Minibinder variants against Enterobacterales lysozyme

The target is lysozyme from Enterobacterales.

Target sequence: MGQAAQFFRDDLSQFEVAVSSLVSVPLSQHQFDALVSFTFNLGESNLKNSTLLKKLNAGDYSGATEEFPRWNRADGRVVEGLTRRRLAERDMFLA

Starting binder sequence: MNLLTLKEVKEIAENAVEKLIDDGFEVVSLLIMYNEEDDGTLSYAVHLDYKLPGSDEVKTAVISLTEKDKISTVRKMFSKLINEILAER

Predicted complex (target, then binder):
Amino acid sequence: MGQAAQFFRDDLSQFEVAVSSLVSVPLSQHQFDALVSFTFNLGESNLKNSTLLKKLNAGDYSGATEEFPRWNRADGRVVEGLTRRRLAERDMFLA
Amino acid sequence: MNLLTLKEVKEIAENAVEKLIDDGFEVVSLLIMYNEEDDGTLSYAVHLDYKLPGSDEVKTAVISLTEKDKISTVRKMFSKLINEILAER
């Protein structure tokens, strides 16, 4: 219960810096938070090299939103929990 | 030139976490996520949740890589991560 809050603060700082350094276009607070959640789950190197970031930095916000659901596979299959997480991140980005 | 497969990434990750289990850590979850980028490159994220011996605190580590990374480099990344986790004891 309290573990998520403590861990969240320490890890978020690192990933907030990563998102700020890698994204070269304006972000709303919701867009920033969505990318931080994405990066925390998948790692900075994956954001850096992603089609999502490439589209976003080219000003294609709509195309970037479509990339979130693609990261829903693990261990050779679609994972429902990952799908829910990606869609929540996408919805936050769209807010 | 051989591209890293999901099977190879799983084997490296599983071997690495076995060292943690042997030293009394708890592996809460190990998940190998992946996605194919528009250029056809397969990207992997290895997400590890673990607990130090005797602790209830869940800690998280993530390794990012692609199928184009050299397997030797990936093995070194995992070895470095595991050694850092073991040092938290």
């Amino acid at each position: 219960m309290g573990q998520a809050a403590q861990f969240f603060r320490d890890d978020l700082s690192q990933f907030e810096v990563a998102v700020s350094s890698l994204v070269s276009v304006p972000l709303s607070q919701h867009q920033f938070d969505a990318l931080v959640s994405f990066t925390f789950n998948l790692g900075e190197s994956n954001l850096k090299n992603s089609t999502l970031l490439k589209k976003l930095n080219a000003g294609d916000y709509s195309g970037a939103t479509e990339e979130f659901p693609r990261w829903n596979r693990a261990d050779g299959r679609v994972v429902e929990g990952l799908t829910r997480r990606r869609l929540a991140e996408r919805d936050m980005f769209l807010a | 030139m051989n591209l890293l497969t999901l099977k190879e990434v799983k084997e490296i990750a599983e071997n690495a976490v076995e060292k943690l289990i042997d030293d009394g850590f708890e592996v809460v979850s190990l998940l190998i996520m992946y996605n194919e980028e528009d250029d056809g490159t397969l990207s992997y994220a290895v997400h590890l949740d673990y607990k130090l011996p005797g602790s209830d605190e869940v800690k998280t580590a993530v390794i990012s890589l692609t199928e184009k990374d050299k397997i030797s480099t990936v093995r070194k990344m995992f070895s470095k991560l595991i050694n850092e986790i073991l040092a938290e004891r």

All structures here are generated by a model, and all effects on binding are predicted from them rather than measured.

The first variant, A45K, is predicted to impair binding relative to the starting design, which remains the template, the best design so far. Binder A45 sits on strand 2 and rests its methyl group against target L42. With lysine there, the model finds no reliable arrangement of the complex. A long, charged side chain probably fits poorly against this nonpolar spot.

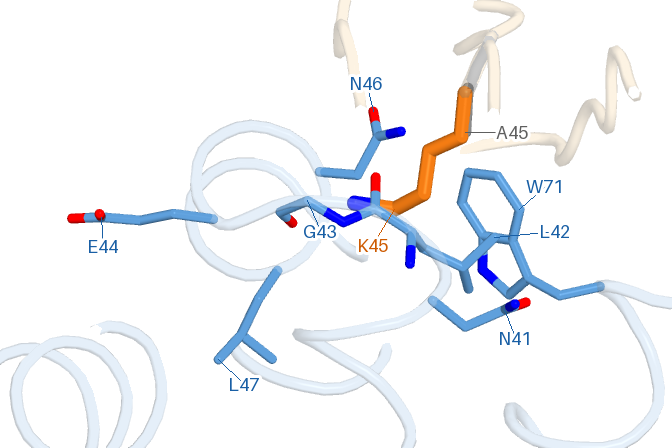
A45K laid onto the template's pose near target N41, L42 and W71, with the old side chain in gray, the new one in orange and target residues in blue. Throughout, dashed lines are the polar contacts of just the one model drawn; a bond that most other predictions lack is treated as absent in the text.

I32T is superior by the score and is carried forward. This strand 1 position shares a main-chain hydrogen bond with target D75. Threonine keeps that pairing, and its backbone also bonds to the D75 side chain, while binder K10 comes into contact with D75. The new contacts do not use the threonine hydroxyl, so the benefit may come from a small change in how the strand meets the target loop.

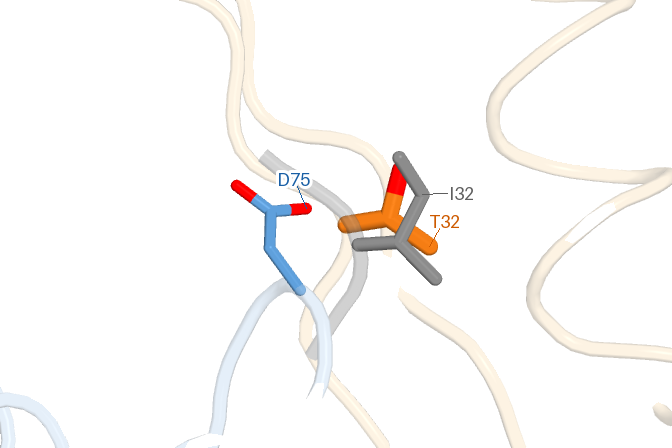
I32T beside target D75.

With E37G, the design is much less likely to bind, by the model, and the edit is dropped. Binder E37, at the end of strand 1, lies against target S50 and hydrogen-bonds to the backbone and side chain of target T51. Glycine has no side chain to make these bonds and may also loosen the strand. Either loss could explain why the binder can no longer be placed with confidence.

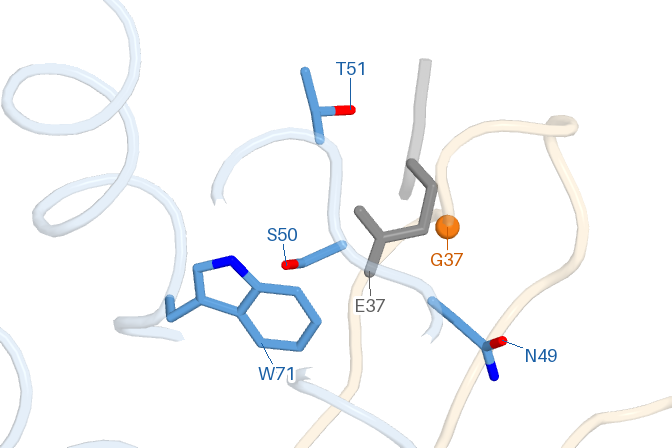
E37G with target N49, S50, T51 and W71.

The predicted effect of D49Y is negative, so the template keeps its aspartate. Neither side chain makes lasting contact with the target from this strand 2 position, and the contacts do not explain the result.

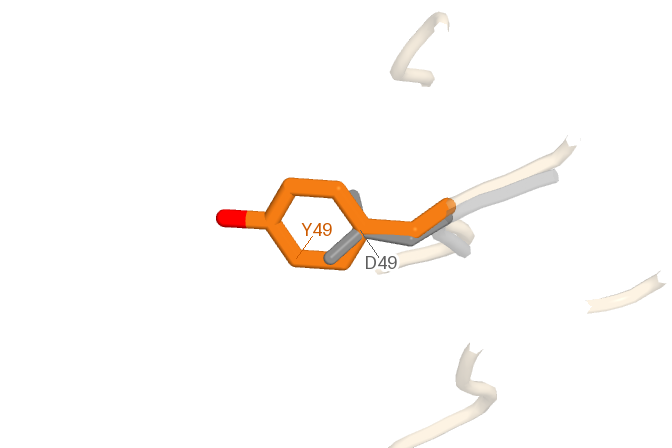
D49Y, with no target residue near enough to be drawn.

D38N is inferior by the score and is set aside. Binder D38, in the loop after strand 1, touches target T51 and bonds to it through the backbone, but also lies near the like charge of target E67. Asparagine removes that charge and keeps the T51 contacts, so the local chemistry offers no clear cause. Elsewhere, binder M77 loses contact with target Q6, which may contribute.

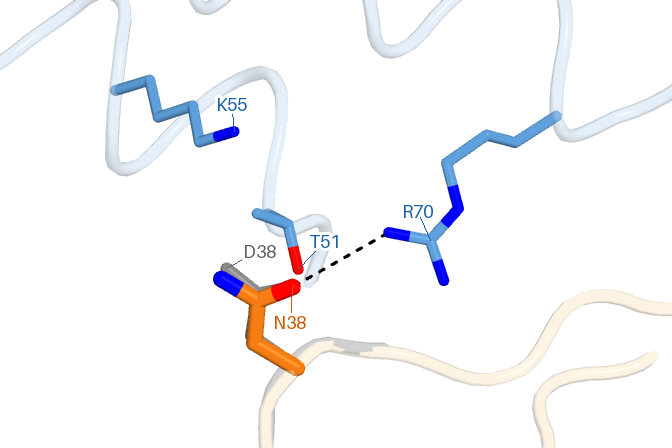
D38N near target T51, K55 and R70.

The E57F/T60S variant is expected to be a stronger binder and becomes the template. Binder loop position 57 has no persistent target contact before or after. On strand 3, serine meets target F40 as threonine did. Binder H47 now also reaches F40 and bonds to the backbone of target N41, and binder V62 meets target F15. Removing the threonine methyl may let the sheet settle closer, though neither edit is tested alone.

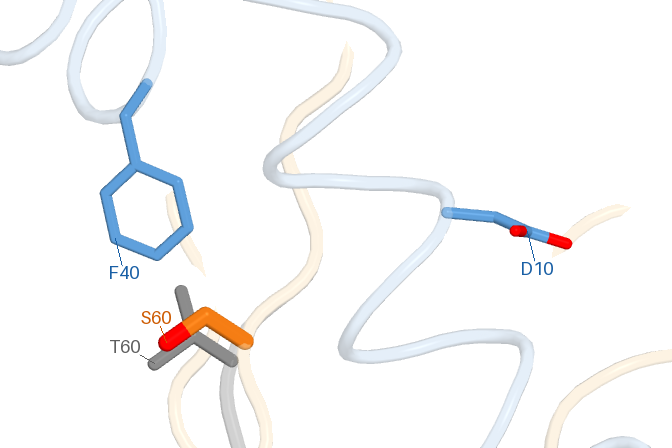
T60S with target D10 and F40.

Y34S/E37K is predicted to impair binding severely, and neither edit is kept. Serine at binder position 34, on strand 1, preserves the main-chain bond to target R73 but loses the ring's packing against target R73, A74 and G76. Lysine at 37 gives up the bonds to target T51 and only grazes target N49 and R70, and the binder shifts on the target. Given E37G, losing the glutamate could be cause enough, but the edits are not separated here.

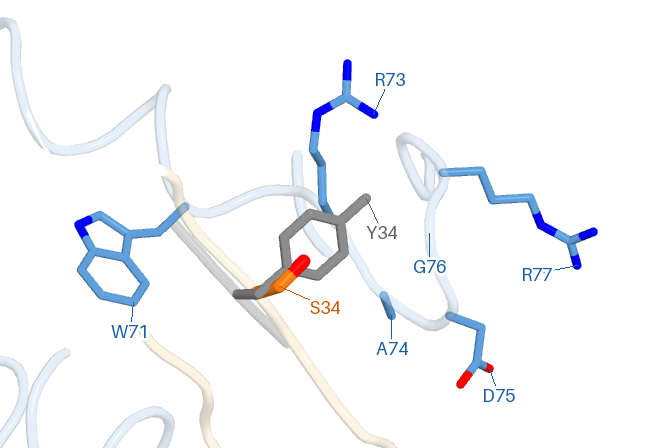
Y34S beside target R73, A74, D75 and G76.

S43Y has a positive predicted effect and joins the template. Binder S43 on strand 2 touches target W71, and the larger tyrosine spans both W71 and target N49. Binder M33 also gains contact with W71, and binder E37 gains a hydrogen bond to it, although binder S64 loses its bond to the backbone of target S45. The aromatic ring plausibly fills space beside the tryptophan that serine leaves open.

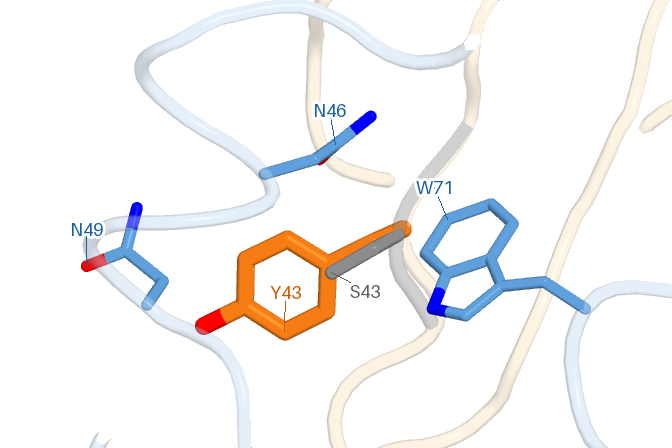
S43Y among target N46, N49 and W71.

D38Q leaves predicted binding about the same, and the template stays as it is. Glutamine retains the packing and backbone bond to target T51 while giving up the salt bridge that binder D38 makes to target K54 in this template. That charge pair seems to add little overall.

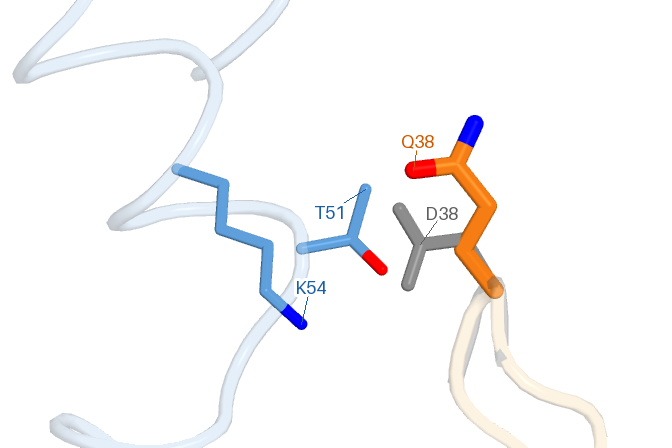
D38Q next to target T51 and K54.

E37L is far inferior by the score and is discarded. The binder's glutamate now hydrogen-bonds to target W71 as well as T51, and with leucine no dependable binding mode emerges. Leucine offers comparable bulk but no side-chain acceptor. Together with the glycine variant, this suggests that the site needs the carboxylate's polar bonds and that filling the space is insufficient.

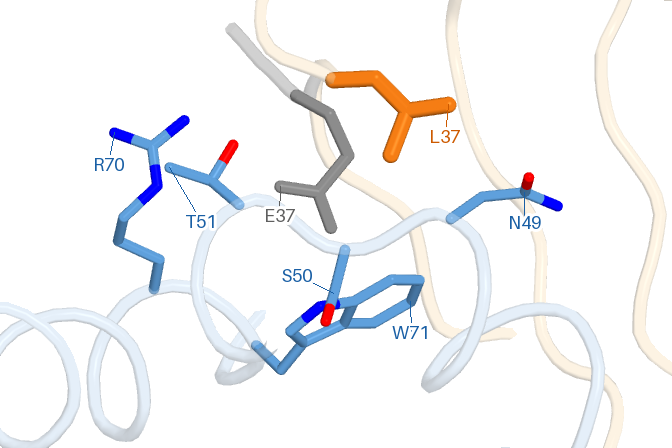
E37L laid onto the template's pose, with target S50, T51, R70 and W71.

By the model, A61Q is about as likely to bind as the template, and it is not adopted. Neither alanine nor glutamine engages the target consistently. Side chains alternate faces along a strand, so this strand 3 residue, between the contacting binder residues S60 and V62, probably points away from the main interface.

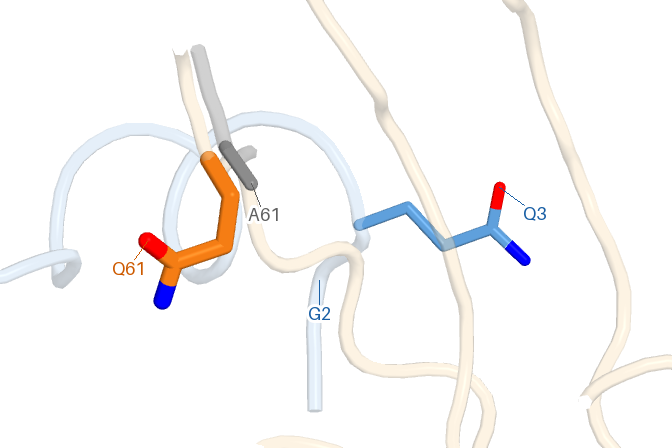
A61Q with target G2 and Q3.

Y34W/N35V/E37Q is expected to be a much weaker binder, and the template is unchanged. The edits replace much of strand 1's contact surface: binder Y34 lies along target R73, A74 and G76, binder N35 against target R70 and W71, and binder E37 at target T51. The variant's placement is too uncertain to read new contacts. Losing the E37 carboxylate is again a plausible cause, although the larger ring at 34 and the branched valine at 35 may add to it.

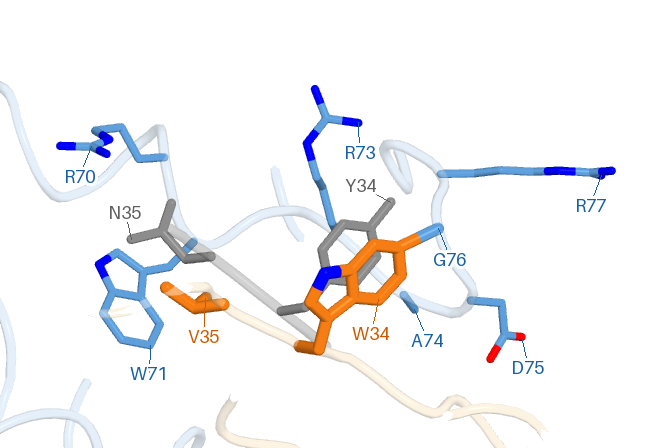
Y34W and N35V near target R70, W71, R73, A74 and G76.

For E37P/D38E/E88F, the predicted effect is strongly negative, and none of the edits is retained. The model settles on no trustworthy complex. Proline removes the side chain that bonds to target T51 and W71 and constrains the backbone, while glutamate lengthens the binder loop residue that paired with target K54. Binder E88 on helix 2 has no regular contact to lose. Position 37 is the likeliest cause, judging from its single edits.

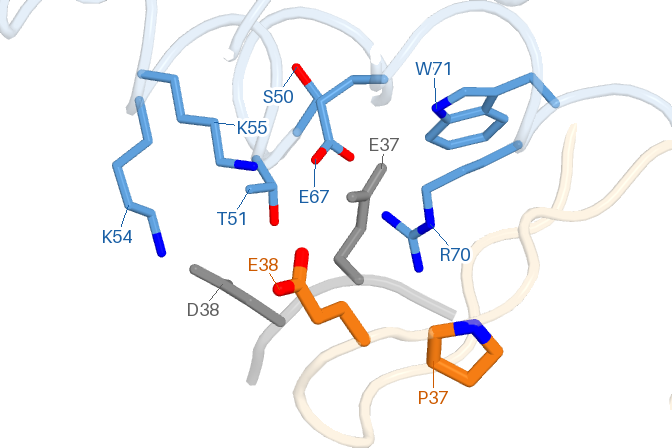
E37P and D38E with target T51, K54, E67 and W71.

Y34D is predicted to improve binding and enters the template. Aspartate keeps the main-chain pairing with target R73. It trades the tyrosine's packing and its bond to the backbone of target R77 for hydrogen bonds to the backbone of target D75 and G76. A short carboxylate is well suited to accepting bonds from a loop's amide groups, which may explain the gain. Nearby, binder N35 gains bonds to the backbone of target N72 and R73, and binder K10 forms a salt bridge with D75, while binder T32 loses its bond to the D75 side chain.

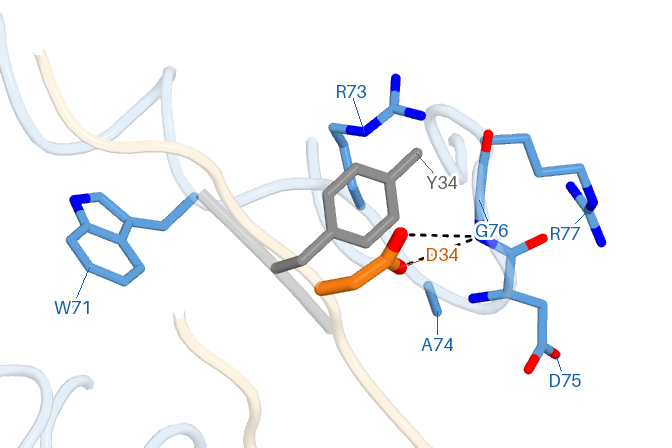
Y34D beside target R73, A74, D75, G76 and R77.

E37S/Y43F makes the design far less likely to bind, by the model, and is not taken forward. Phenylalanine at binder position 43 still lies against target N49 and W71, whereas serine at 37 holds none of the glutamate's contacts, which in this template include the bonds to target T51 and a salt bridge to target R70. A new salt bridge from binder D34 to target R73 does not compensate. Serine is probably too short, though a role for the lost tyrosine hydroxyl cannot be excluded.

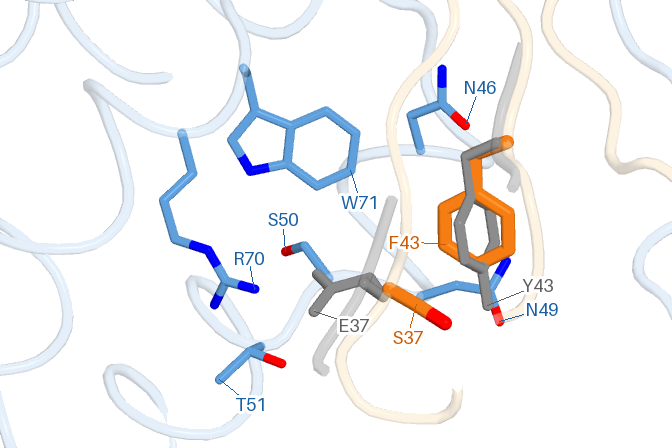
E37S and Y43F with target N49, T51, R70 and W71.

L6V is level with the template by the score, so leucine stays. From binder helix 1, either side chain touches target D75. Binder K10 adds packing against D75 and binder D34 adds a salt bridge to target R73, but these contacts bring no net predicted benefit.

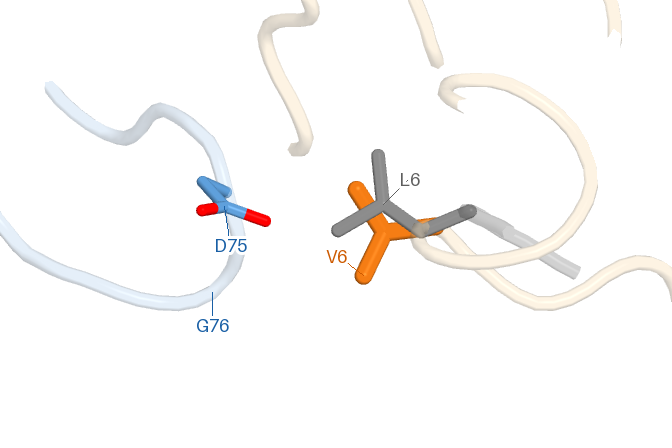
L6V near target D75 and G76.

S64N is predicted to impair binding greatly and is rejected. Binder S64 on strand 3 sits against target G43 and hydrogen-bonds to the backbone and side chain of target S45. With asparagine, the binder has no well-defined position on the target. Since asparagine can also form hydrogen bonds, the likely difficulty is its size and geometry so close to the target backbone.

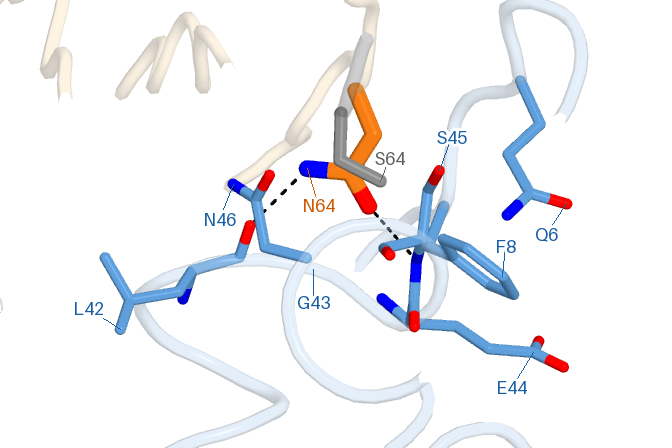
S64N with target L42, G43, E44, S45 and N46.

L31Q/D38W/K80G is more likely to bind, by the model, and all three edits pass into the template. Glutamine at binder position 31 on strand 1 touches target A74 and L82 as leucine did, and position 80 on helix 2 stays out of the interface. At 38, tryptophan replaces a hydrogen bond to target T51 and a salt bridge to target R70 with packing across target T51, E67 and R70 and a hydrogen bond to E67. Binder S64 also gains contact with target N46. The broad indole and its NH donor offer a plausible explanation, but no variant isolates that edit.

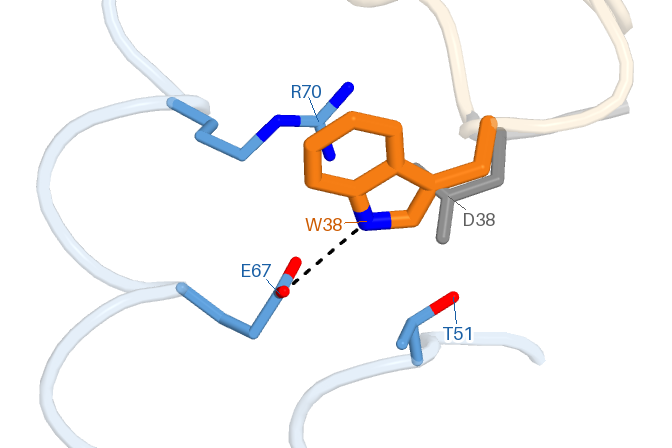
D38W against target T51, E67 and R70.

N35H/W38N/S64Q is markedly inferior by the score, and the template stands. Histidine at binder position 35 bonds to the backbone of target R70 in place of N72 and R73. Asparagine at 38 bonds to target T51 but lacks the indole's packing. Glutamine at 64 exchanges the bonds to target S45 for a bond to the backbone of target E44. Binder E36 and E37 also lose their polar links to R70. Any of the edits could contribute to the large drop, and S64N already suggests that position 64 has little room.

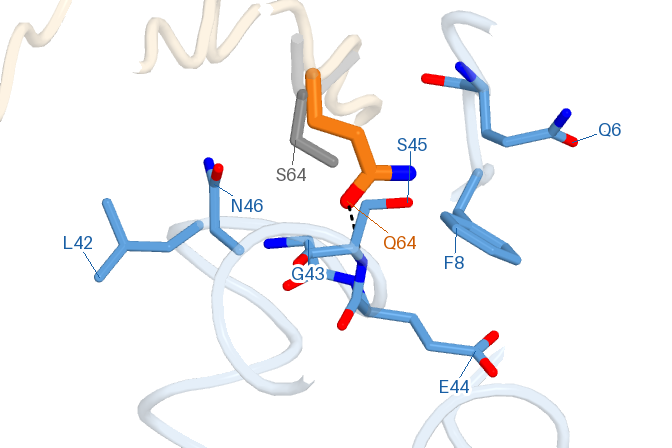
S64Q near target G43, E44 and S45.

The best design overall carries L31Q/I32T/Y34D/D38W/S43Y/E57F/T60S/K80G. It is expected to be a much stronger binder than the starting design, and its interface is modelled with confidence.

Final binder sequence: MNLLTLKEVKEIAENAVEKLIDDGFEVVSLQTMDNEEWDGTLYYAVHLDYKLPGSDFVKSAVISLTEKDKISTVRKMFSGLINEILAER

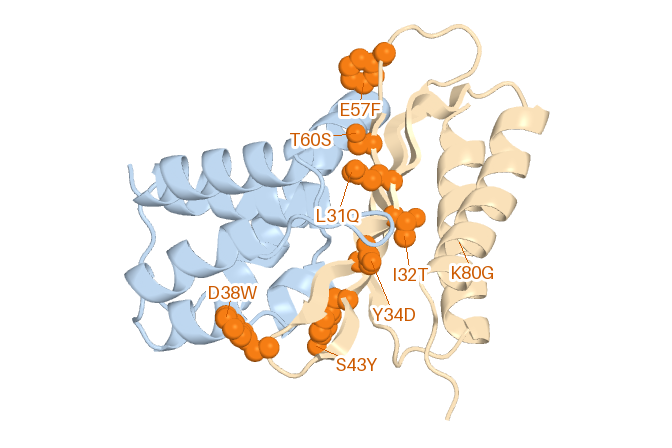
The whole final complex, with the target in pale blue, the binder in pale orange and side chains that differ from the start as orange spheres.

Against this target, the predictions favor a binder strand that pairs with the backbone of target R73 and D75, here through binder positions 34 and 32. Threonine is preferred to isoleucine at 32, and aspartate to tyrosine at 34, where it bonds to the target loop's backbone. Binder N35 and K10 add polar contacts to the same loop. The clearest preference is for glutamate at binder position 37, reaching target T51 and R70: every variant that replaces it fares far worse in the model.

Beside this polar strand, the predictions favor an aromatic ring at binder position 43 against target N49 and W71, and possibly tryptophan at 38 across target T51, E67 and R70. Where the binder's sheet lies over target F40 to S45, they favor small side chains alongside the packing of binder M33, H47 and V62: alanine at 45, serine at 64 and perhaps serine at 60. The edits at 38 and 60 are supported only in combination, and those at 31, 57 and 80 have no demonstrated benefit of their own. The predictions argue against replacing binder E37, putting lysine at 45 or enlarging S64, and, for less clear reasons, against asparagine at 38 and tyrosine at 49.